Target, small ribosomal subunit protein uS9 from the Patescibacteria group: MSATATTKKYIEAVGRRKTAIARVRITEGGNGFVVNERALAEYFPTESLQNTALEALTVTNQKGTFGVSAKVVGGGVSAQAEAIRHALARSLVKYDEELRKELKPVGFMKRDPRSVERKKFGLKKARRASQWSKR

Starting binder, a nanobody (VHH): EVQLVESGGGLVQAGGSLRLSCAASGFTVSDYGVGWYRQAPGKQRVVVASIFTSGGTLYPDSVKGRFTISRDNAKNTVYLQMNSLKPEDTAVYYCAKTGFEGIQIYLHWGQGTQVTVSS

Structure prediction before any mutation:
Amino acid sequence: MSATATTKKYIEAVGRRKTAIARVRITEGGNGFVVNERALAEYFPTESLQNTALEALTVTNQKGTFGVSAKVVGGGVSAQAEAIRHALARSLVKYDEELRKELKPVGFMKRDPRSVERKKFGLKKARRASQWSKR
Amino acid sequence: EVQLVESGGGLVQAGGSLRLSCAASGFTVSDYGVGWYRQAPGKQRVVVASIFTSGGTLYPDSVKGRFTISRDNAKNTVYLQMNSLKPEDTAVYYCAKTGFEGIQIYLHWGQGTQVTVSS
Repeated sequence: MSATATTKKYIEAVGRRKTAIARVRITEGGNGFVVNERALAEYFPTESLQNTALEALTVTNQKGTFGVSAKVVGGGVSAQAEAIRHALARSLVKYDEELRKELKPVGFMKRDPRSVERKKFGLKKARRASQWSKR
Repeated sequence: EVQLVESGGGLVQAGGSLRLSCAASGFTVSDYGVGWYRQAPGKQRVVVASIFTSGGTLYPDSVKGRFTISRDNAKNTVYLQMNSLKPEDTAVYYCAKTGFEGIQIYLHWGQGTQVTVSS
């Protein structure tokens, strides 16, 4: 049997803010927003942090269109929310390049250059990257 | 309780200017995306200006260069400065805040203020 298993595709991008690094995956038709395997409101306790993480979706008015999962490491909670916003914006542009004209002017496509040092997660391709499922 | 109260609408000649105000209560305007929308009779409500937590703004081409959204955090108020007004800008103008229920995004609307631009 050589049938190709067609699974639900996702679009992935990485975002950064200060020392925080986020990998975001979006799935068309999905519903939900998960950060490090926890619900968005569980991971970010204030509404303002939640809004920051979601903000690329509100810019593009993509309500209810995408499921979002994020894995984030490093930095403080504010930087992590901004890193997710950056990654989400980049993944949305990969989905539909026309969204760049809305996301770029508001500054969601830009990385903060202040912490552009060696890009070393320690976890990226090292086997600690497989520990993304640790809680 | 989230409330948004628009004011500043009225009748103005083409080429004129108006400034709309959106007084907010129940939330801090700088913590959320806030936008101005308009609805002409028989048309659907469309965005004409948005301001985001970053301070970044967006405008559709139909008003870009003529409309400016801003906020005054001390007064918890969002403004829409409308210059070089045209008859096609005639509409009810609404401000709206992004809200959340769980992880779902929705808009909280104000009551609207009428803007009429005469030729």

The site on the target combines a helical stretch (E47, S48, N51, L54, E55, L57, T58, V59), R85, a patch formed by E102, P105, V106 and F108, and a region around strand residues G32 and F33. The starting nanobody sets CDR1 against target E47, S48 and N51, CDR2 against E55 and the V106 patch, and CDR3 against N51, L54, T58 and the strand.

Everything said here about binding, from contacts to outcomes, rests on computed structure predictions rather than measurements. Numbering is sequential along each chain and follows no antibody scheme. Each round is compared with the working design, meaning the best variant so far.

## Round 1: I103L

The predicted consequence of I103L is weakened binding. Binder I103, in CDR3, rests against target G32 and F33, and the leucine variant cannot be placed reliably on the target. Leucine is equally large and similarly nonpolar but branches farther from the backbone, which suggests that shape matters beside this strand. I103 stays.

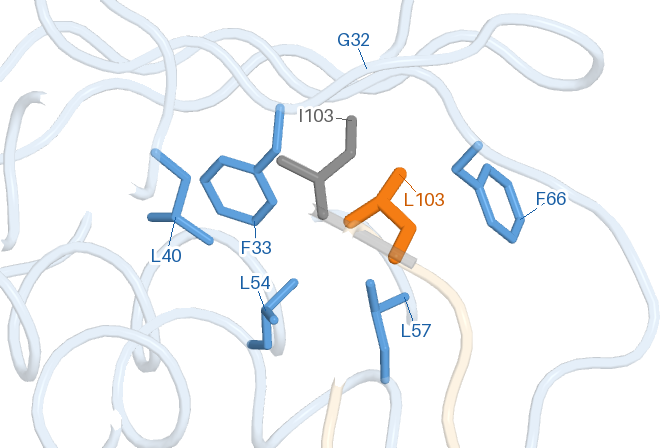
I103L near target G32, F33 and L54, with the old side chain in gray, the new one in orange and target residues in blue. Here and below, any dashes link polar atoms that lie close in one sampled model; the text counts only contacts that most of the models share.

## Round 2: G56I+I105E

Introduced into the working design, G56I+I105E produces a large loss in predicted binding. Binder G56 in CDR2 only grazes target V106, while binder I105 in CDR3 lies against target L54 and T58. The variant yields no dependable model of the complex. Isoleucine may crowd CDR2, or glutamate may put a charge on a largely nonpolar surface, but the two effects cannot be separated. Neither swap is kept.

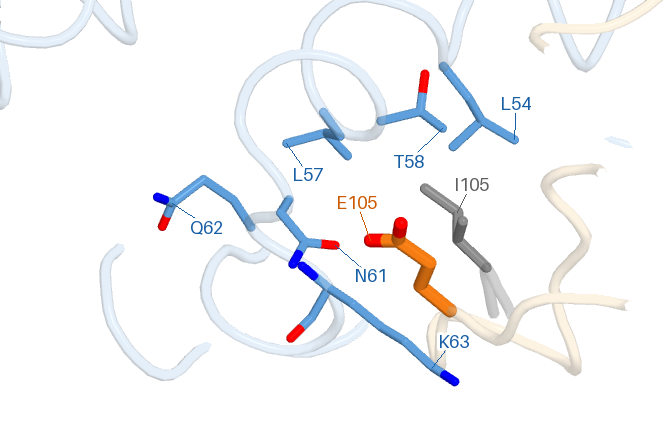
I105E, laid onto the earlier design's pose, near target L54, L57, T58 and K63.

## Round 3: L58K

The binder bearing L58K is predicted to underperform the working design by a wide margin. Binder L58, in CDR2, nestles against target E102, P105 and V106, and with lysine the binding mode becomes uncertain. Although lysine could in principle pair with E102, the proline and valine probably call for a branched nonpolar partner. L58 stays.

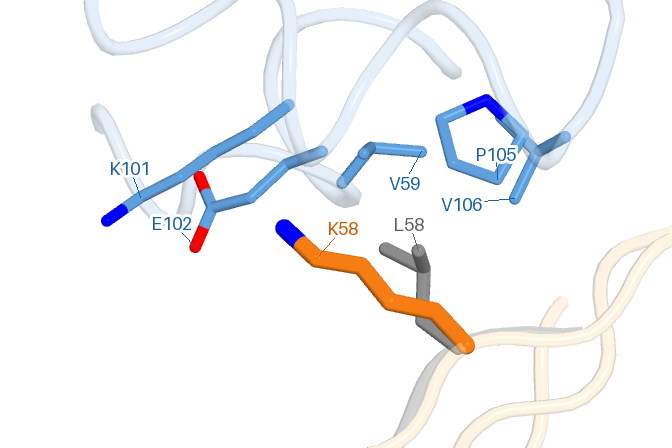
L58K, laid onto the earlier design's pose, near target E102, P105 and V106.

## Round 4: L58D

The consequence of L58D is greatly weakened binding in the prediction. No reliable arrangement replaces the leucine's contacts with target E102, P105 and V106. Aspartate offers little nonpolar surface and may be repelled by E102. Since both charges fare badly here, lost hydrophobic packing is the simplest shared explanation. The swap is dropped.

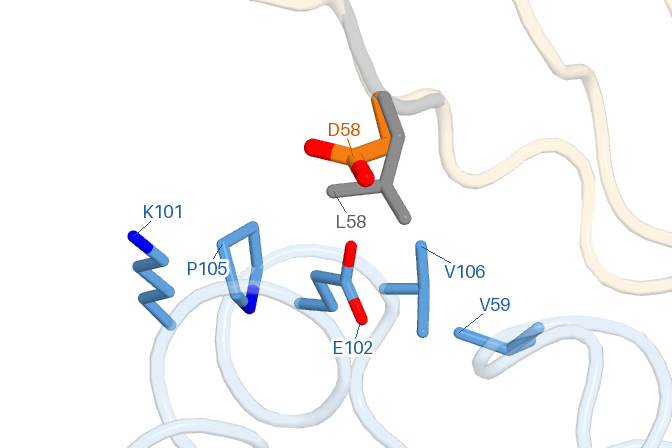
L58D, laid onto the earlier design's pose, near target K101, E102, P105 and V106.

## Round 5: T53K+I103E

Introduced into the working design, T53K+I103E produces a steep loss in modelled binding. Binder T53 in CDR2 hydrogen bonds to target E55 and R85, and binder I103 lies on target G32 and F33. The variant has no trustworthy placement. Either swap could be responsible, since one disturbs a compact polar network and the other puts a charge into a nonpolar contact. Both are dropped.

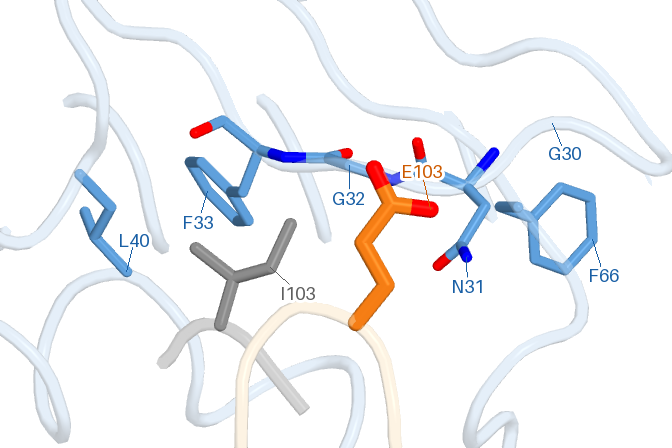
I103E, laid onto the earlier design's pose, near target N31, G32, F33 and F66.

## Round 6: F52I

The binder bearing F52I falls far short of the working design in predicted binding. Binder F52, in CDR2, spans target E55, V59 and V106, linking two parts of the site. With isoleucine, the model settles on no convincing complex. Hydrophobicity alone seems insufficient, probably because the shorter side chain lacks the reach and flat face of the ring. F52 stays.

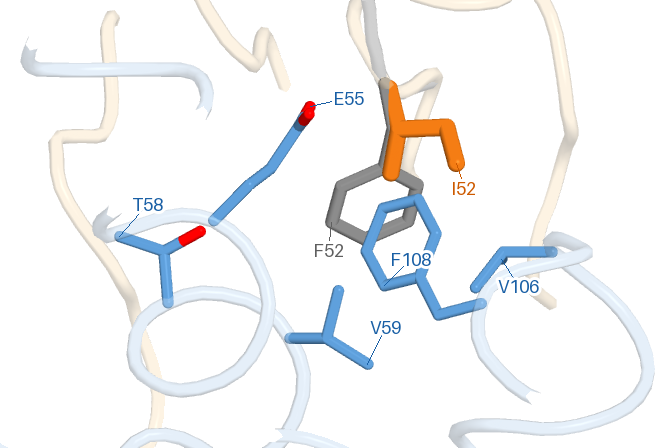
F52I, laid onto the earlier design's pose, near target E55, V59, V106 and F108.

## Round 7: T53K

The predicted consequence of T53K alone is severely weakened binding. Binder T53 sits against target E55, hydrogen bonds to it through both backbone and side chain, and also bonds to target R85. The lysine variant's contacts cannot be read with confidence. A positive charge might look suited to E55, but lysine is probably too long for this network and may be repelled by R85. This swap suffices for a loss like that in round 5, which leaves the effect of I103E open. T53 stays.

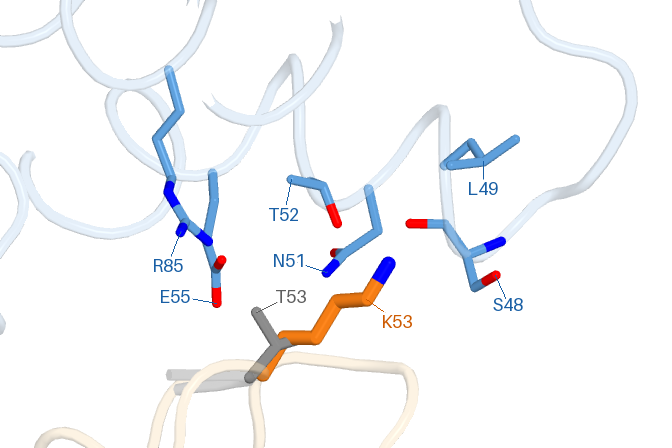
T53K, laid onto the earlier design's pose, near target N51, E55 and R85.

## Round 8: G33A+I105P

Introduced into the working design, G33A+I105P produces a gain in predicted binding. In CDR1, binder G33 brushes target N51 and E55, and the alanine brushes only E55. In CDR3, proline gives up the packing of binder I105 on target L54 and T58 and makes no lasting contact of its own, while binder I103 gains a contact with target L54.

These contacts do not clearly explain the gain. Both swaps restrict backbone freedom and may steady the loops, though neither can be credited alone. Both enter the working design.

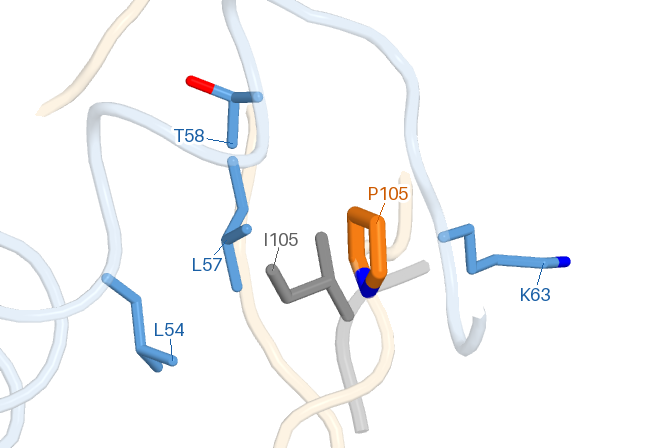
I105P near target L54, L57, T58 and K63.

## Round 9: S54D

The binder bearing S54D is predicted to underperform the working design badly. Binder S54, in CDR2, hydrogen bonds to the backbone of target V106, and the aspartate variant finds no well-defined position on the target. A likely reason is that serine donates a hydrogen bond to a backbone carbonyl, which a charged aspartate cannot do. S54 stays.

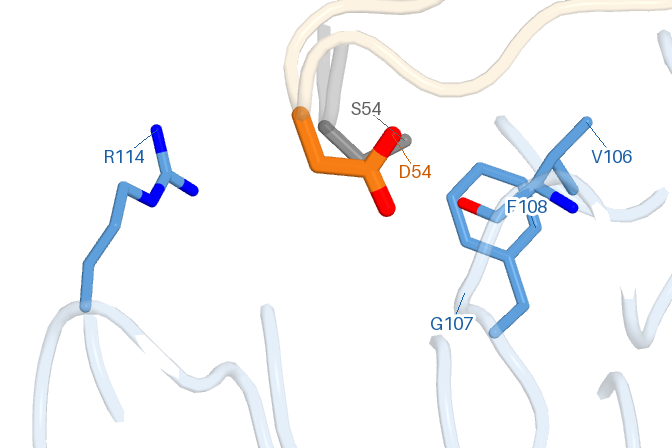
S54D, laid onto the earlier design's pose, near target V106, G107, F108 and R114.

## Round 10: F100Y+G102V

The consequence of F100Y+G102V is much weaker computed binding. In CDR3, binder F100 lies on target L54 and T58, and binder G102 just reaches L54. The variant's model is too uncertain to assign new contacts. The added hydroxyl may be hard to bury, or valine may block a turn that glycine permits, but the pair does not show which. Neither swap is kept.

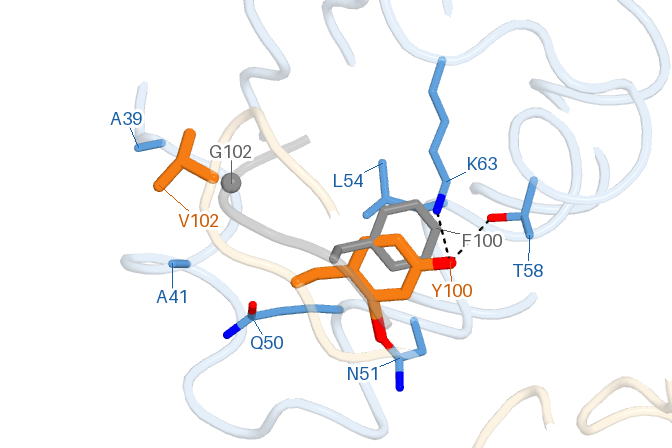
F100Y+G102V near target Q50, N51, L54 and T58.

## Round 11: Y32F

Introduced into the working design, Y32F improves predicted binding. Binder Y32, in CDR1, hydrogen bonds to target E47 and leans on E47 and N51. Phenylalanine loses the hydrogen bond but keeps that packing and adds target S48. Elsewhere, binder K97 gains a salt bridge with target E47, and binder I103 loses a contact with target N31. Removing the hydroxyl plausibly frees E47 for a charged partner while the ring stays in place. Y32F is carried forward.

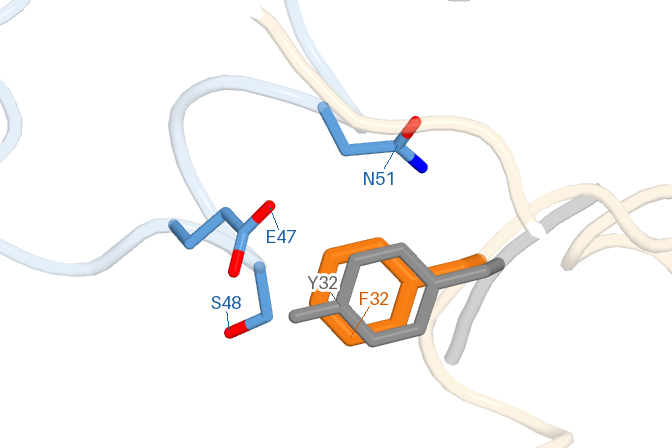
Y32F near target E47, S48 and N51.

## Round 12: T57A

The binder bearing T57A is predicted to perform about like the working design. Binder T57, in CDR2, only skims target P105 and V106, and alanine still skims V106. The threonine side chain appears to contribute little, even though it neighbours the sensitive binder L58. With no clear gain, the working design keeps T57.

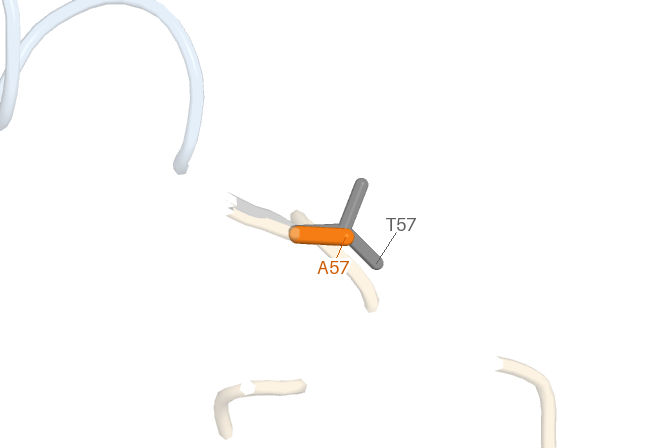
T57A, with no target residue close enough to be drawn.

## Round 13: I103E

The predicted consequence of I103E alone is sharply weakened binding. Binder I103 now rests on target F33, whereas glutamate holds no persistent contact with the target. Binder T98 gains a hydrogen bond to target N51 and binder P105 meets target K63, but these do not make up the loss. Together with the leucine result, this suggests that the strand favors a nonpolar side chain of a particular shape. I103 stays.

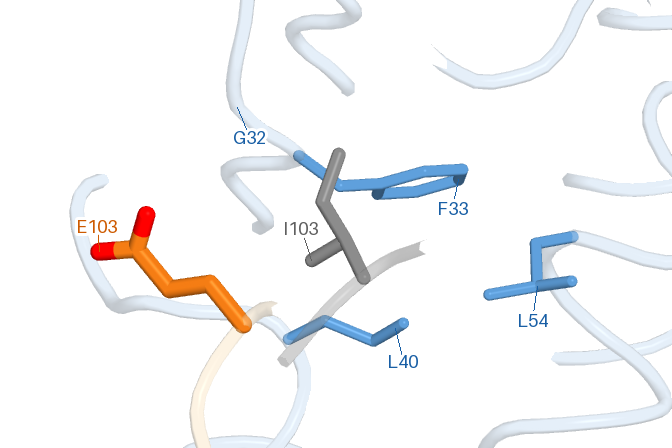
I103E near target G32, F33, L40 and L54.

## Round 14: F32K+T98N

Introduced into the working design, F32K+T98N produces a large loss in modelled binding. Binder F32 covers target E47, S48 and N51, while binder T98 in CDR3 lightly touches target N51 and T58. No credible complex emerges for the variant. Lysine removes the ring and might compete with binder K97 for target E47, and asparagine may be too polar for its surroundings. The cause cannot be pinned on either, and both are dropped.

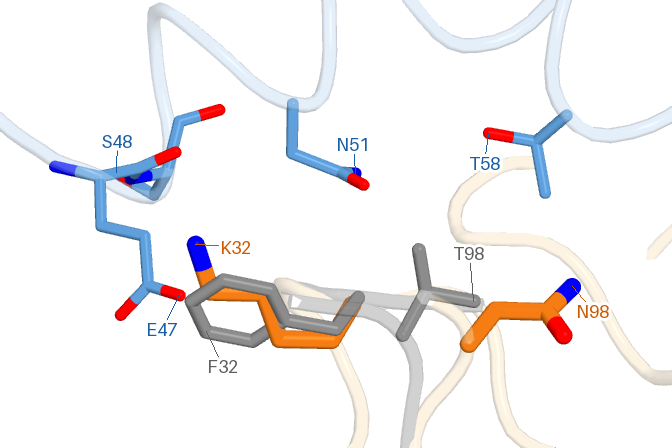
F32K+T98N, laid onto the earlier design's pose, near target E47, S48, N51 and T58.

## Round 15: T98I

The binder bearing T98I outperforms the working design in predicted binding. Where threonine only grazes target N51 and T58, isoleucine packs against T58. Binder F100 also changes partners, losing target N51 and gaining E55 and L57. Isoleucine keeps threonine's branching but replaces the hydroxyl with a larger nonpolar group, which probably fills space beside the helix and helps seat the nearby ring. T98I is carried forward.

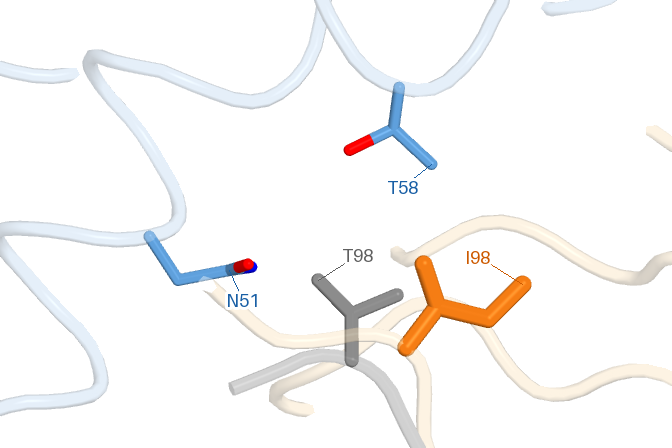
T98I near target N51 and T58.

## Round 16: F52L+G56L

The consequence of F52L+G56L is far weaker predicted binding. Binder F52 now sits against target V59, V106 and F108, and binder G56 makes only glancing contact with target P105 and V106. The variant's placement is unresolved. Losing the ring would fit the F52I result, but added bulk at binder position 56 may also hurt, and that position is never changed alone. Neither swap is kept.

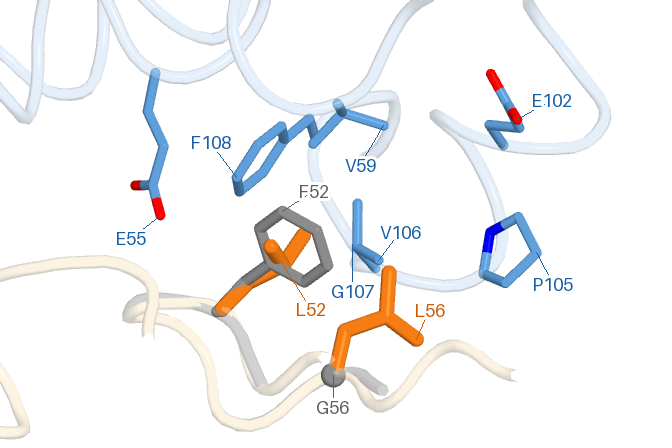
F52L+G56L, laid onto the earlier design's pose, near target V59, P105, V106 and F108.

## The overall best

The best design carries Y32F+G33A+T98I+I105P. Its predicted binding is far better than that of the start, and its interface is modelled with confidence.

Final sequence: EVQLVESGGGLVQAGGSLRLSCAASGFTVSDFAVGWYRQAPGKQRVVVASIFTSGGTLYPDSVKGRFTISRDNAKNTVYLQMNSLKPEDTAVYYCAKIGFEGIQPYLHWGQGTQVTVSS

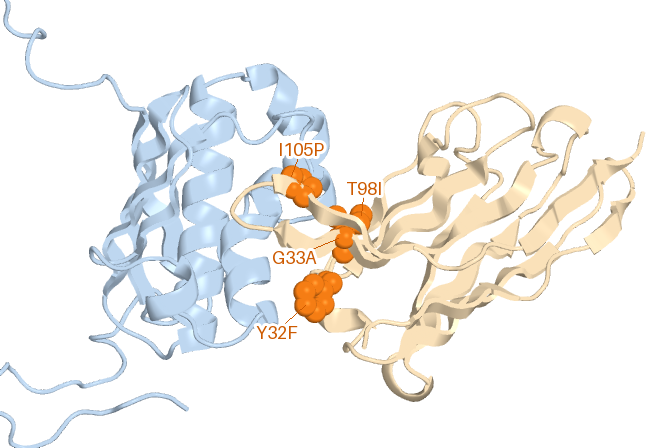
The whole final complex, with the target in pale blue, the binder in pale orange and the side chains from Y32F+G33A+T98I+I105P as orange spheres.

## What this target wants

In CDR2, the predictions favor small polar side chains flanked by hydrophobic ones. Binder position 52 is best served by an aromatic ring on target V59, V106 and F108, and position 58 by leucine on target E102, P105 and V106. Between them, binder T53 bonds to target E55 and R85, and binder S54 to the backbone of target V106.

In CDR1, they favor phenylalanine over tyrosine at binder position 32, with binder K97 pairing with target E47. Binder D31 contacts target S48 and N51 but is untested. In CDR3, they favor nonpolar packing: binder I98 on target T58, binder F100 on target L54, E55, L57 and T58, and binder I103 on target N31, F33 and L54. Binder A33 and P105 are supported only as a pair, and binder position 57 tolerates alanine.

The predictions argue against lysine at binder position 53, aspartate at 54, either of these at 58, and glutamate at 103. Bulky replacements for binder G56 and G102 are suspect, though tested only alongside other swaps. Even the conservative F52I and I103L are disfavored, so side chains on this site appear to need a matching shape as well as a matching polarity.